# Changing a minibinder against a phage head-tail adaptor

The target is a phage head-tail adaptor, or possibly one domain of it. The binding site spans a short helix, a face of beta strands and neighbouring loops, including the N-terminal segment.

Target sequence: MKLAISRLNHLIDFGVTEQVDTGTIDGTTAQFVSKQRLHCAFYQRSQSQQYSLLGTKLEDTIVVAVRSQYHVDKSMLAQIDGDVDVTYRIVAISRDDSHSLQRYDLITLKDVTKGDE

Starting binder, a helical design of 89 residues: SSMEEDLREIRRLIRRLGEENPSLREDMEEIESFIDKAERYFDEGDYLNVRQSVLFLMGLMEEVREEYSPSSEENARRLERAAREVIRQ

Computed backbone of the complex, before any changes:
């Protein structure tokens, strides 16, 4: 592994938005419901990599690494380290097809908490 | 297509760098796995993942930059230019 990953010391939740009954006059509200929780690490892009992304759809994205043994559904939303104030969507998944004992999938995420409105 | 031509150029240069630098064989095999992904995504029309795969390959190339023979520097620069062209398309 030549990626800048030292430890999987963060947590990522993949999930969906569901309408949940509030038990109040307001009826239901949309809430993030976790379907899968994995350990992850942030992939740190180099300055050269980041410069290559300027003006592209990937410019404002981040990347996390998770162990390849887990299947991650690209349609899921994500929250990191229990921070419910920031919700991500998955932009791309790069699967590690190597024969290494330590295999990581790289998941590119975009913050969509406030939408692209 | 210009992207397809750039991907072929990247693969050719990865293989040439591996031949020129036998001590980096395992590293170049890992780098080649990303061009393999890029070509599969290209065949599927998933151009965002083509760019992602090439971006990660650039990162791996940077990790081994100081270990190349000095005679390989021009080929490494050509690879970087082709990779940037793919990402910008």
């Amino acid at each position: 592994m030549k990626l800048a990953i030292s430890r999987l010391n963060h947590l990522i939740d993949f999930g969906v938005t569901e309408q949940v009954d509030t038990g109040t006059i307001d009826g239901t509200t949309a809430q993030f419901v976790s379907k899968q929780r994995l350990h992850c690490a942030f992939y740190q892009r180099s300055q050269s990599q980041q410069y290559s992304l300027l003006g592209t759809k990937l410019e404002d994205t981040i990347v996390v690494a998770v162990r390849s043994q887990y299947h991650v559904d690209k349609s899921m939303l994500a929250q990191i380290d229990g921070d419910v104030d920031v919700t991500y969507r998955i932009v791309a998944i790069s699967r590690d097809d190597s024969h290494s004992l330590q295999r990581y999938d790289l998941i590119t995420l975009k913050d969509v908490t406030k939408g692209d409105e | 297509s210009s992207m397809e031509e750039d991907l072929r150029e990247i693969r050719r240069l990865i293989r040439r760098l591996g031949e020129e630098n036998p001590s980096l064989r395992e590293d170049m095999e890992e780098i080649e796995s990303f061009i393999d992904k890029a070509e599969r995504y290209f065949d599927e029309g998933d151009y965002l993942n083509v760019r992602q795969s090439v971006l990660f390959l650039m990162g791996l190339m940077e990790e081994v930059r100081e270990e190349y023979s000095p005679s390989s520097e021009e080929n490494a620069r050509r690879l970087e230019r082709a990779a940037r062209e793919v990402i910008r398309q």

All structures and shifts in binding described here come from computation, not experiment. Each round alters the best design so far, called the parent, and its changes carry forward only if the variant outperforms that parent.

## Round 1: R51W + E62W

What does R51W + E62W do on helix 3? The variant is predicted to bind more weakly. In the parent, binder R51 grazes target L58, while E62 hydrogen-bonds to target S46 and S48. The variant cannot be placed reliably, but tryptophan lacks the carboxylate that accepts those bonds, a plausible cost.

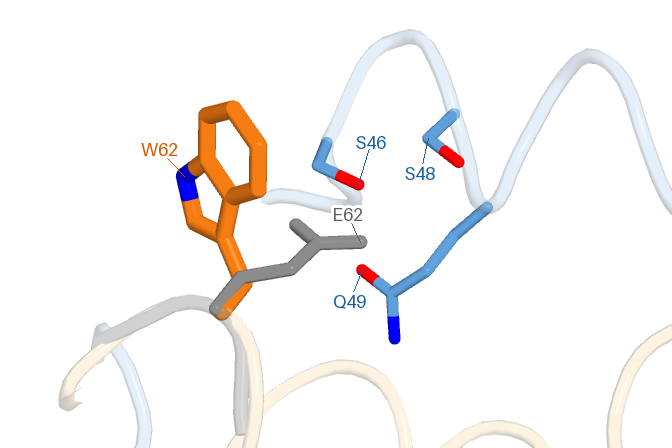
E62W beside target S46, S48 and Q49, with the old side chain gray, the new one orange and target residues blue. These views use one predicted model apiece and draw its polar contacts as dashes; the text counts only contacts that most of the models share.

## Round 2: D27Y + L55F + E62H

How does D27Y + L55F + E62H fare? Predicted binding is reduced. D27Y removes a salt bridge to target K2, and E62H trades the serine hydrogen bonds for a faint touch on target S46. L55F keeps its contacts with target Q49 and L53 and adds R45. Elsewhere, binder E29 gains target H99, but binder Y41 loses its bond to target I93. The polar losses may outweigh the gains.

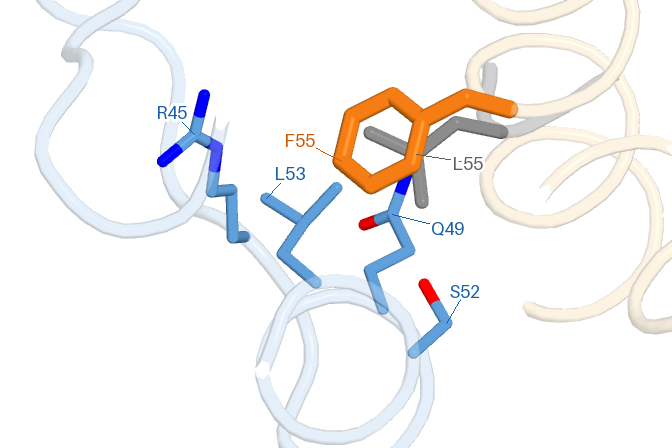
L55F with target R45, Q49, S52 and L53.

## Round 3: L60P + E63K + I87R

What follows from L60P + E63K + I87R? The modelled interface deteriorates sharply, leaving no trustworthy pose. In the parent, L60 brushes target L3, E63 bonds to that residue's backbone, and I87 rests on target S52. Proline could disrupt helix 3, though the new positive charges may also contribute.

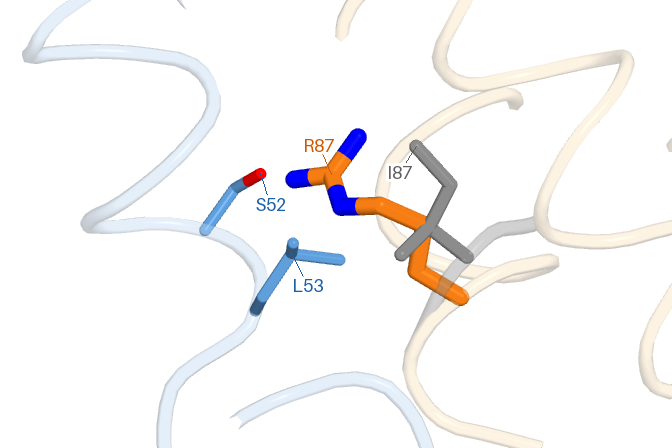
I87R with target S52 and L53.

## Round 4: F34L + L55Y + E62A

Where does F34L + L55Y + E62A lead? It is far inferior by the score, and its placement is uncertain. Binder F34 starts with only a glancing contact to target S94, whereas L55 nestles against target Q49 and L53. Tyrosine may crowd that patch, and alanine cannot reproduce the side-chain hydrogen bonds of binder E62.

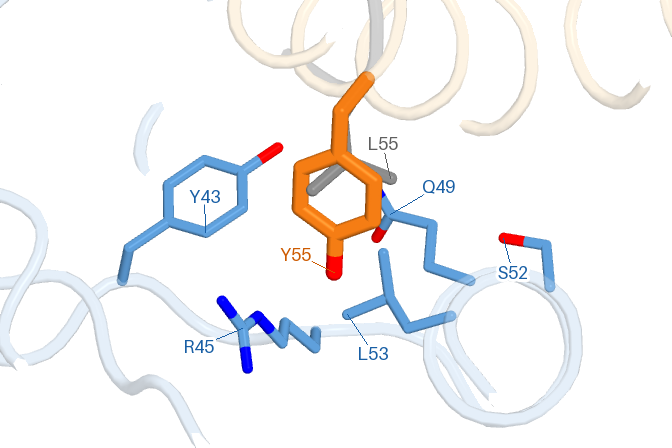
L55Y among target Y43, R45, Q49, S52 and L53.

## Round 5: K37H + N49V + G59Q

What happens with K37H + N49V + G59Q? Predicted binding is greatly reduced, with no dependable pose. The parent's K37 bonds to the backbone of target R95, which the shorter histidine may not reach. Binder N49 skims target K74, A92 and I93, and G59 skims target Y43 and Q49, where there may be little room for glutamine.

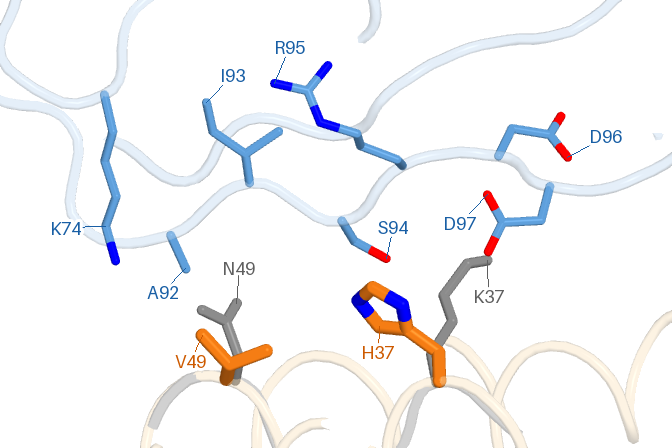
K37H + N49V, laid onto the parent's pose, with target K74 and A92 through D97.

## Round 6: F34S + Q52N + E62D

How do the smaller side chains of F34S + Q52N + E62D perform? The design is expected to bind more weakly, and its contacts are unresolved. The parent's Q52 lies against target L58 and hydrogen-bonds to target T108. Q52N and E62D keep their functional groups but lose a carbon, so reach may matter, although F34S could also loosen the binder's own packing.

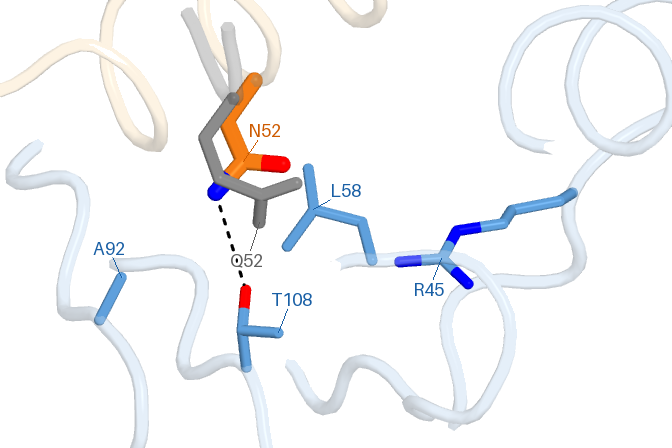
Q52N with target R45, L58, A92 and T108.

## Round 7: E30V + E63R + R88N

What is the effect of E30V + E63R + R88N? This variant is predicted to bind much more weakly and has no convincing pose. In the parent, E30 only grazes target M1 and K2, as R88 does target Y51. Suspicion therefore falls on E63R, which replaces a bonding partner of target L3 with positive charge near target K2.

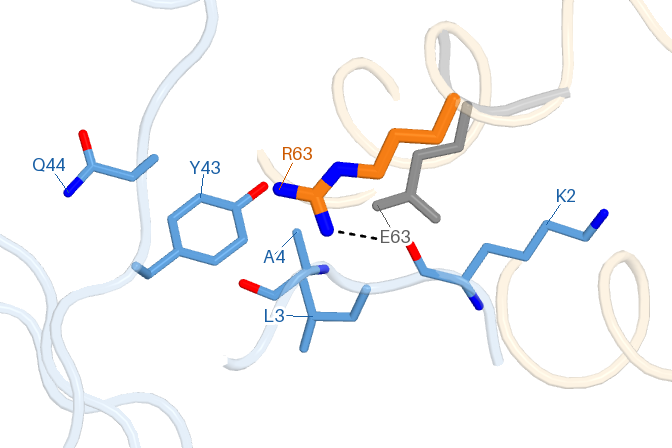
E63R with target K2, L3, A4, Y43 and Q44.

## Round 8: L48I + R51F + S53Q

What comes of L48I + R51F + S53Q? Predicted binding is improved, and all three changes carry forward. L48I keeps target V91 but releases target L58, which the new F51 ring covers where arginine hardly reached. S53Q turns a position without steady contact into a hydrogen-bond partner for target S94.

Binder N49 also engages target A92 and I93, and F34 settles on target L3, although the salt bridge to target K2 and some packing by binder Q52 and F56 disappear. A closer fit along the strands is a likely explanation, with no single change isolated.

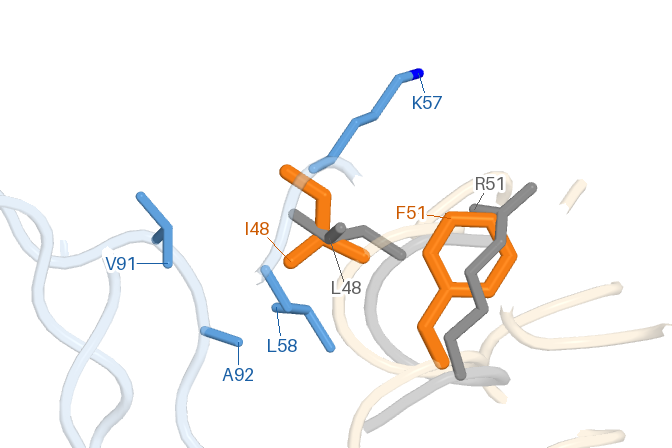
L48I + R51F with target K57, L58, V91 and A92.

## Round 9: N49Y + F56H

How does the new parent respond to N49Y + F56H? The modelled interface deteriorates severely, and no reliable pose emerges. Binder N49 had fitted against target A92 while bonding to I93 and S94, a niche probably too tight for tyrosine. Binder F56 had lain among target L3, Y43, V63 and L106, a hydrophobic patch that may disfavor polar histidine.

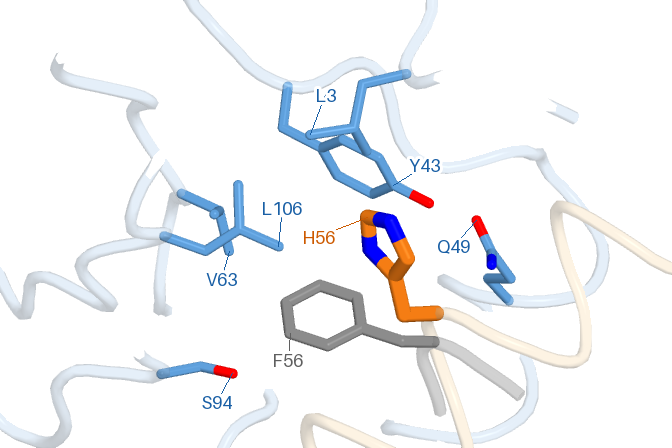
F56H with target L3, Y43, Q49, V63, S94 and L106.

## Round 10: D6N + F34V + E63Q

Does D6N + F34V + E63Q shift the prediction? It is inferior by the score. F34V gives up target L3, while binder N49, Q52 and F56 lose contacts with target A92, R45 and V63, respectively. E63Q gains a bond to the backbone of target K2, apparently too little to compensate. Binder position 6 stays off the interface.

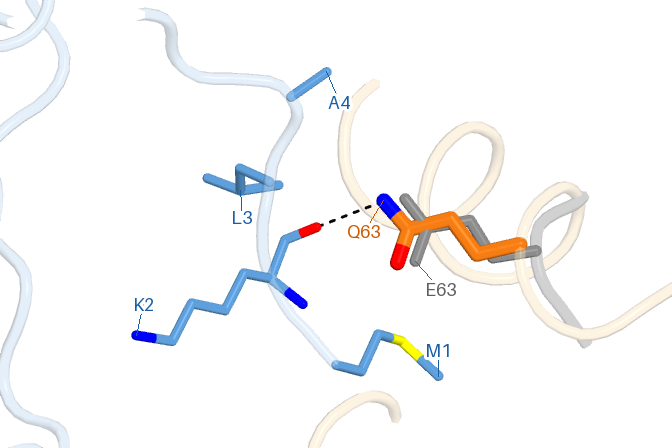
E63Q with target M1, K2, L3 and A4.

## Round 11: E30L + F51L

What do the leucines of E30L + F51L bring? Predicted binding is essentially unchanged, so the parent stays. E30L exchanges a bond to the backbone of target K2 for packing against M1 and K2, perhaps an even trade. F51L still covers target L58, suggesting that this contact needs no aromatic ring.

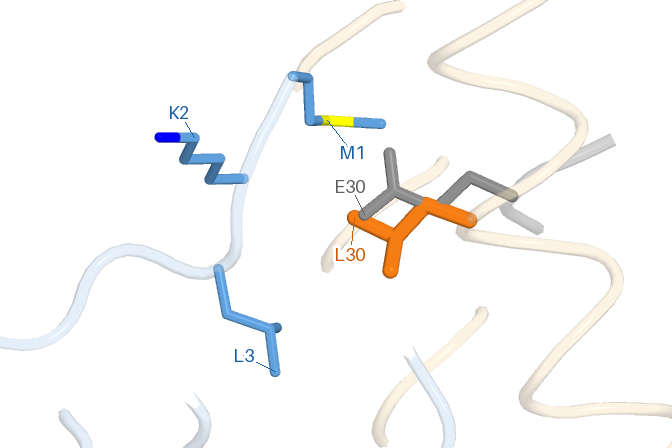
E30L with target M1, K2 and L3.

## Round 12: F34L + F51L + F56V

What if three rings go, in F34L + F51L + F56V? The variant is about level by the score and is not kept. F34L loses target L3, F51L retains target L58, and F56V holds target L3 while leaving Y43, V63 and L106. Binder I87 gains target S52, but the contacts do not explain why so much lost packing costs so little.

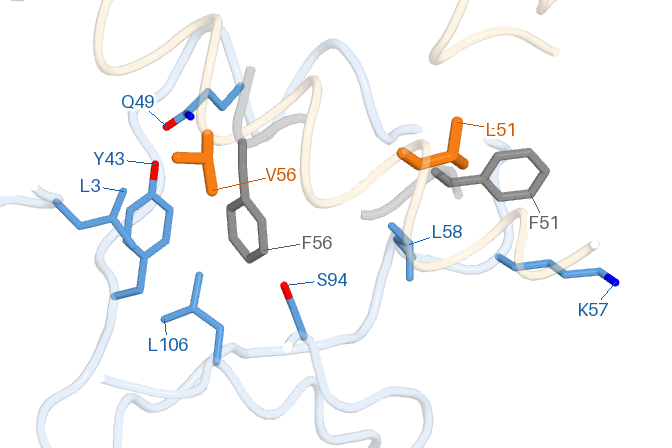
F56V + F51L with target residues including L3, Y43, K57, L58 and L106.

## Round 13: Y68L + A76V + I87L

How does Y68L + A76V + I87L compare? It is predicted to bind more tightly and becomes the parent. Binder positions 68 and 76 have no steady target contact before or after, and I87L goes from packing against target T56 to brushing S52 and T56. The benefit may be indirect, since binder F51 now reaches target K57 and binder L55 reaches target L58.

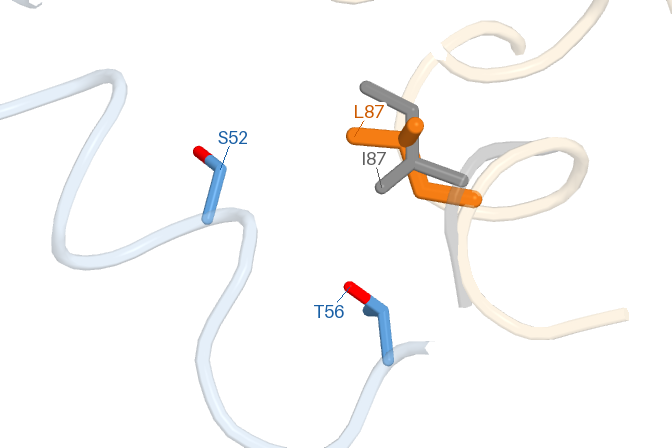
I87L with target S52 and T56.

## Round 14: V50T + M58L

What results from V50T + M58L? Predicted binding is reduced. Binder position 50 stays clear of the target, and M58L loses only a light touch on target S52, so the contacts explain little. Threonine's hydroxyl might disturb the binder's own helix or packing.

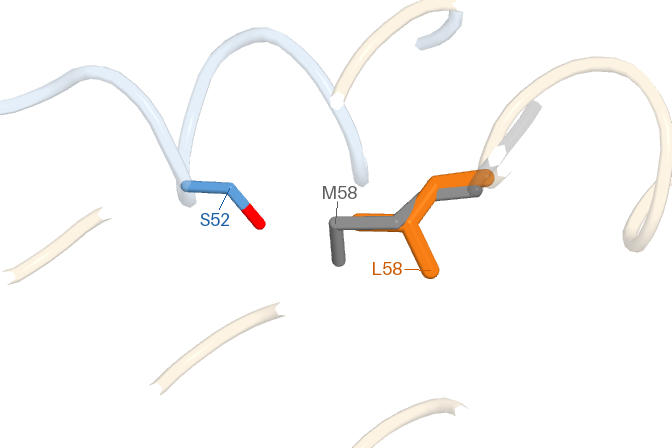
M58L with target S52.

## Round 15: Y41Q + V50T

And the pairing Y41Q + V50T? The design is far inferior by the score. The parent's Y41 bonds to the backbone of target R95, whereas glutamine merely grazes target I93. V50T again makes no contact. Despite some gains elsewhere, binder F34, N49 and F51 lose target L3, S94 and K57, respectively, suggesting a disturbance across the interface.

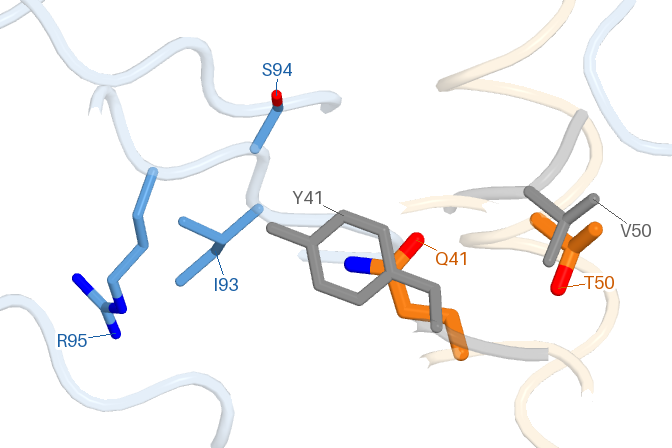
Y41Q + V50T with target I93, S94 and R95.

## Round 16: I35Y + Y41Q + S69P

How does I35Y + Y41Q + S69P turn out? The modelled interface deteriorates. Here binder Q41 bonds to target S94 in place of tyrosine's link to R95, while binder N49 loses its own bond to that serine, possibly through competition. I35Y and S69P lie off the interface but could affect the fold.

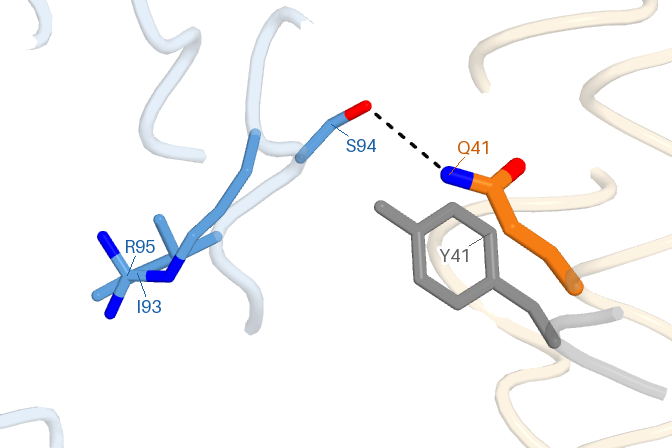
Y41Q with target I93, S94 and R95.

## Round 17: S33Q + K37R + N49F

What does S33Q + K37R + N49F produce? Predicted binding is much reduced, and the binder's position becomes uncertain. The parent's S33 has no steady contact, and K37R preserves the charge beside target R95. The likelier cause is N49F, whose ring cannot supply asparagine's hydrogen bonds to target I93 and S94, though it is not tested alone.

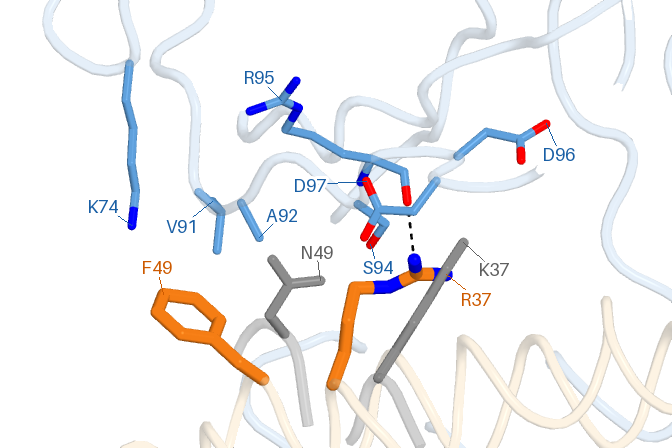
N49F + K37R with target K74, V91, A92 and S94 through D97.

## Round 18: K37D + M58S + L87T

Where does K37D + M58S + L87T leave the design? It is expected to bind far more weakly. K37D abandons the backbone of target R95 for bonds to S98 and H99, and its negative charge may be unwelcome near target D96 and D97. M58S loses a faint contact, while L87T still brushes target S52 and T56. Binder F34, N49 and F51 also lose packing.

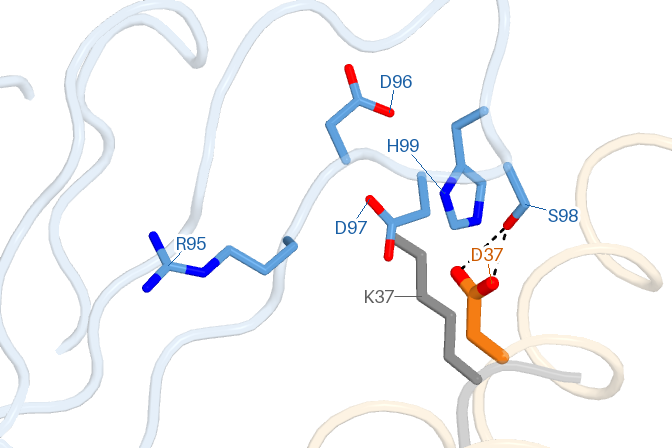
K37D with target R95 through H99.

## Round 19: E30Y + R84H

What difference does E30Y + R84H make? The variant is superior by the score, and both changes are kept. Where binder E30 rested on target K2, tyrosine spans M1 and K2 and bonds to the backbone of target L3. R84H turns a glancing contact with target S52 into packing and a hydrogen bond. Binder F56 loses target V63, but pairing a flat ring with a polar group plausibly helps at either changed position.

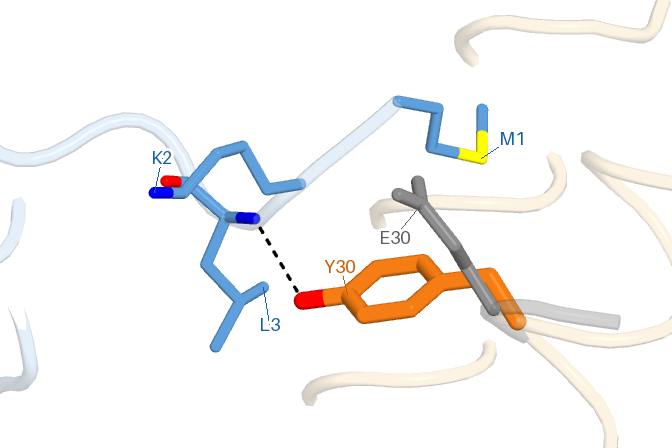
E30Y with target M1, K2 and L3.

## What the target wants from a binder

The best design carries L48I + R51F + S53Q + Y68L + A76V + I87L + E30Y + R84H. It is predicted to bind far more tightly than the start, with a confidently modelled interface.

Final sequence: SSMEEDLREIRRLIRRLGEENPSLREDMEYIESFIDKAERYFDEGDYINVFQQVLFLMGLMEEVREELSPSSEENVRRLERAAHEVLRQ

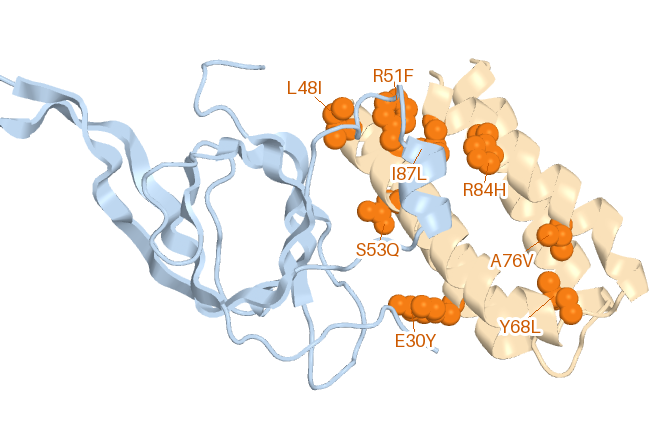
The final complex, with the target pale blue, the binder pale orange and side chains that differ from the start as orange spheres.

Because changes always come in groups, preferences at single positions are inferences. Along the target's stretch from A92 to D97, the predictions favor well-placed polar groups: binder K37, Y41 and N49 bonding to backbone, Q53 bonding to target S94, and R40 pairing with target D97. They also favor keeping binder Q52 and E62 long enough to reach target T108 and S46.

Beside these, the predictions favor hydrophobic side chains at binder positions 48, 51 and 55, covering target V91, L58 and L53. Binder F34 and F56 meet target L3, though smaller nonpolar residues are tolerated there in one combination. At the edges, rings that can hydrogen-bond appear to suit binder positions 30 and 84.

The predictions argue against replacing binder K37, Y41, N49 or E62, placing positive charge at position 63 or threonine at 50, and putting proline inside helix 3.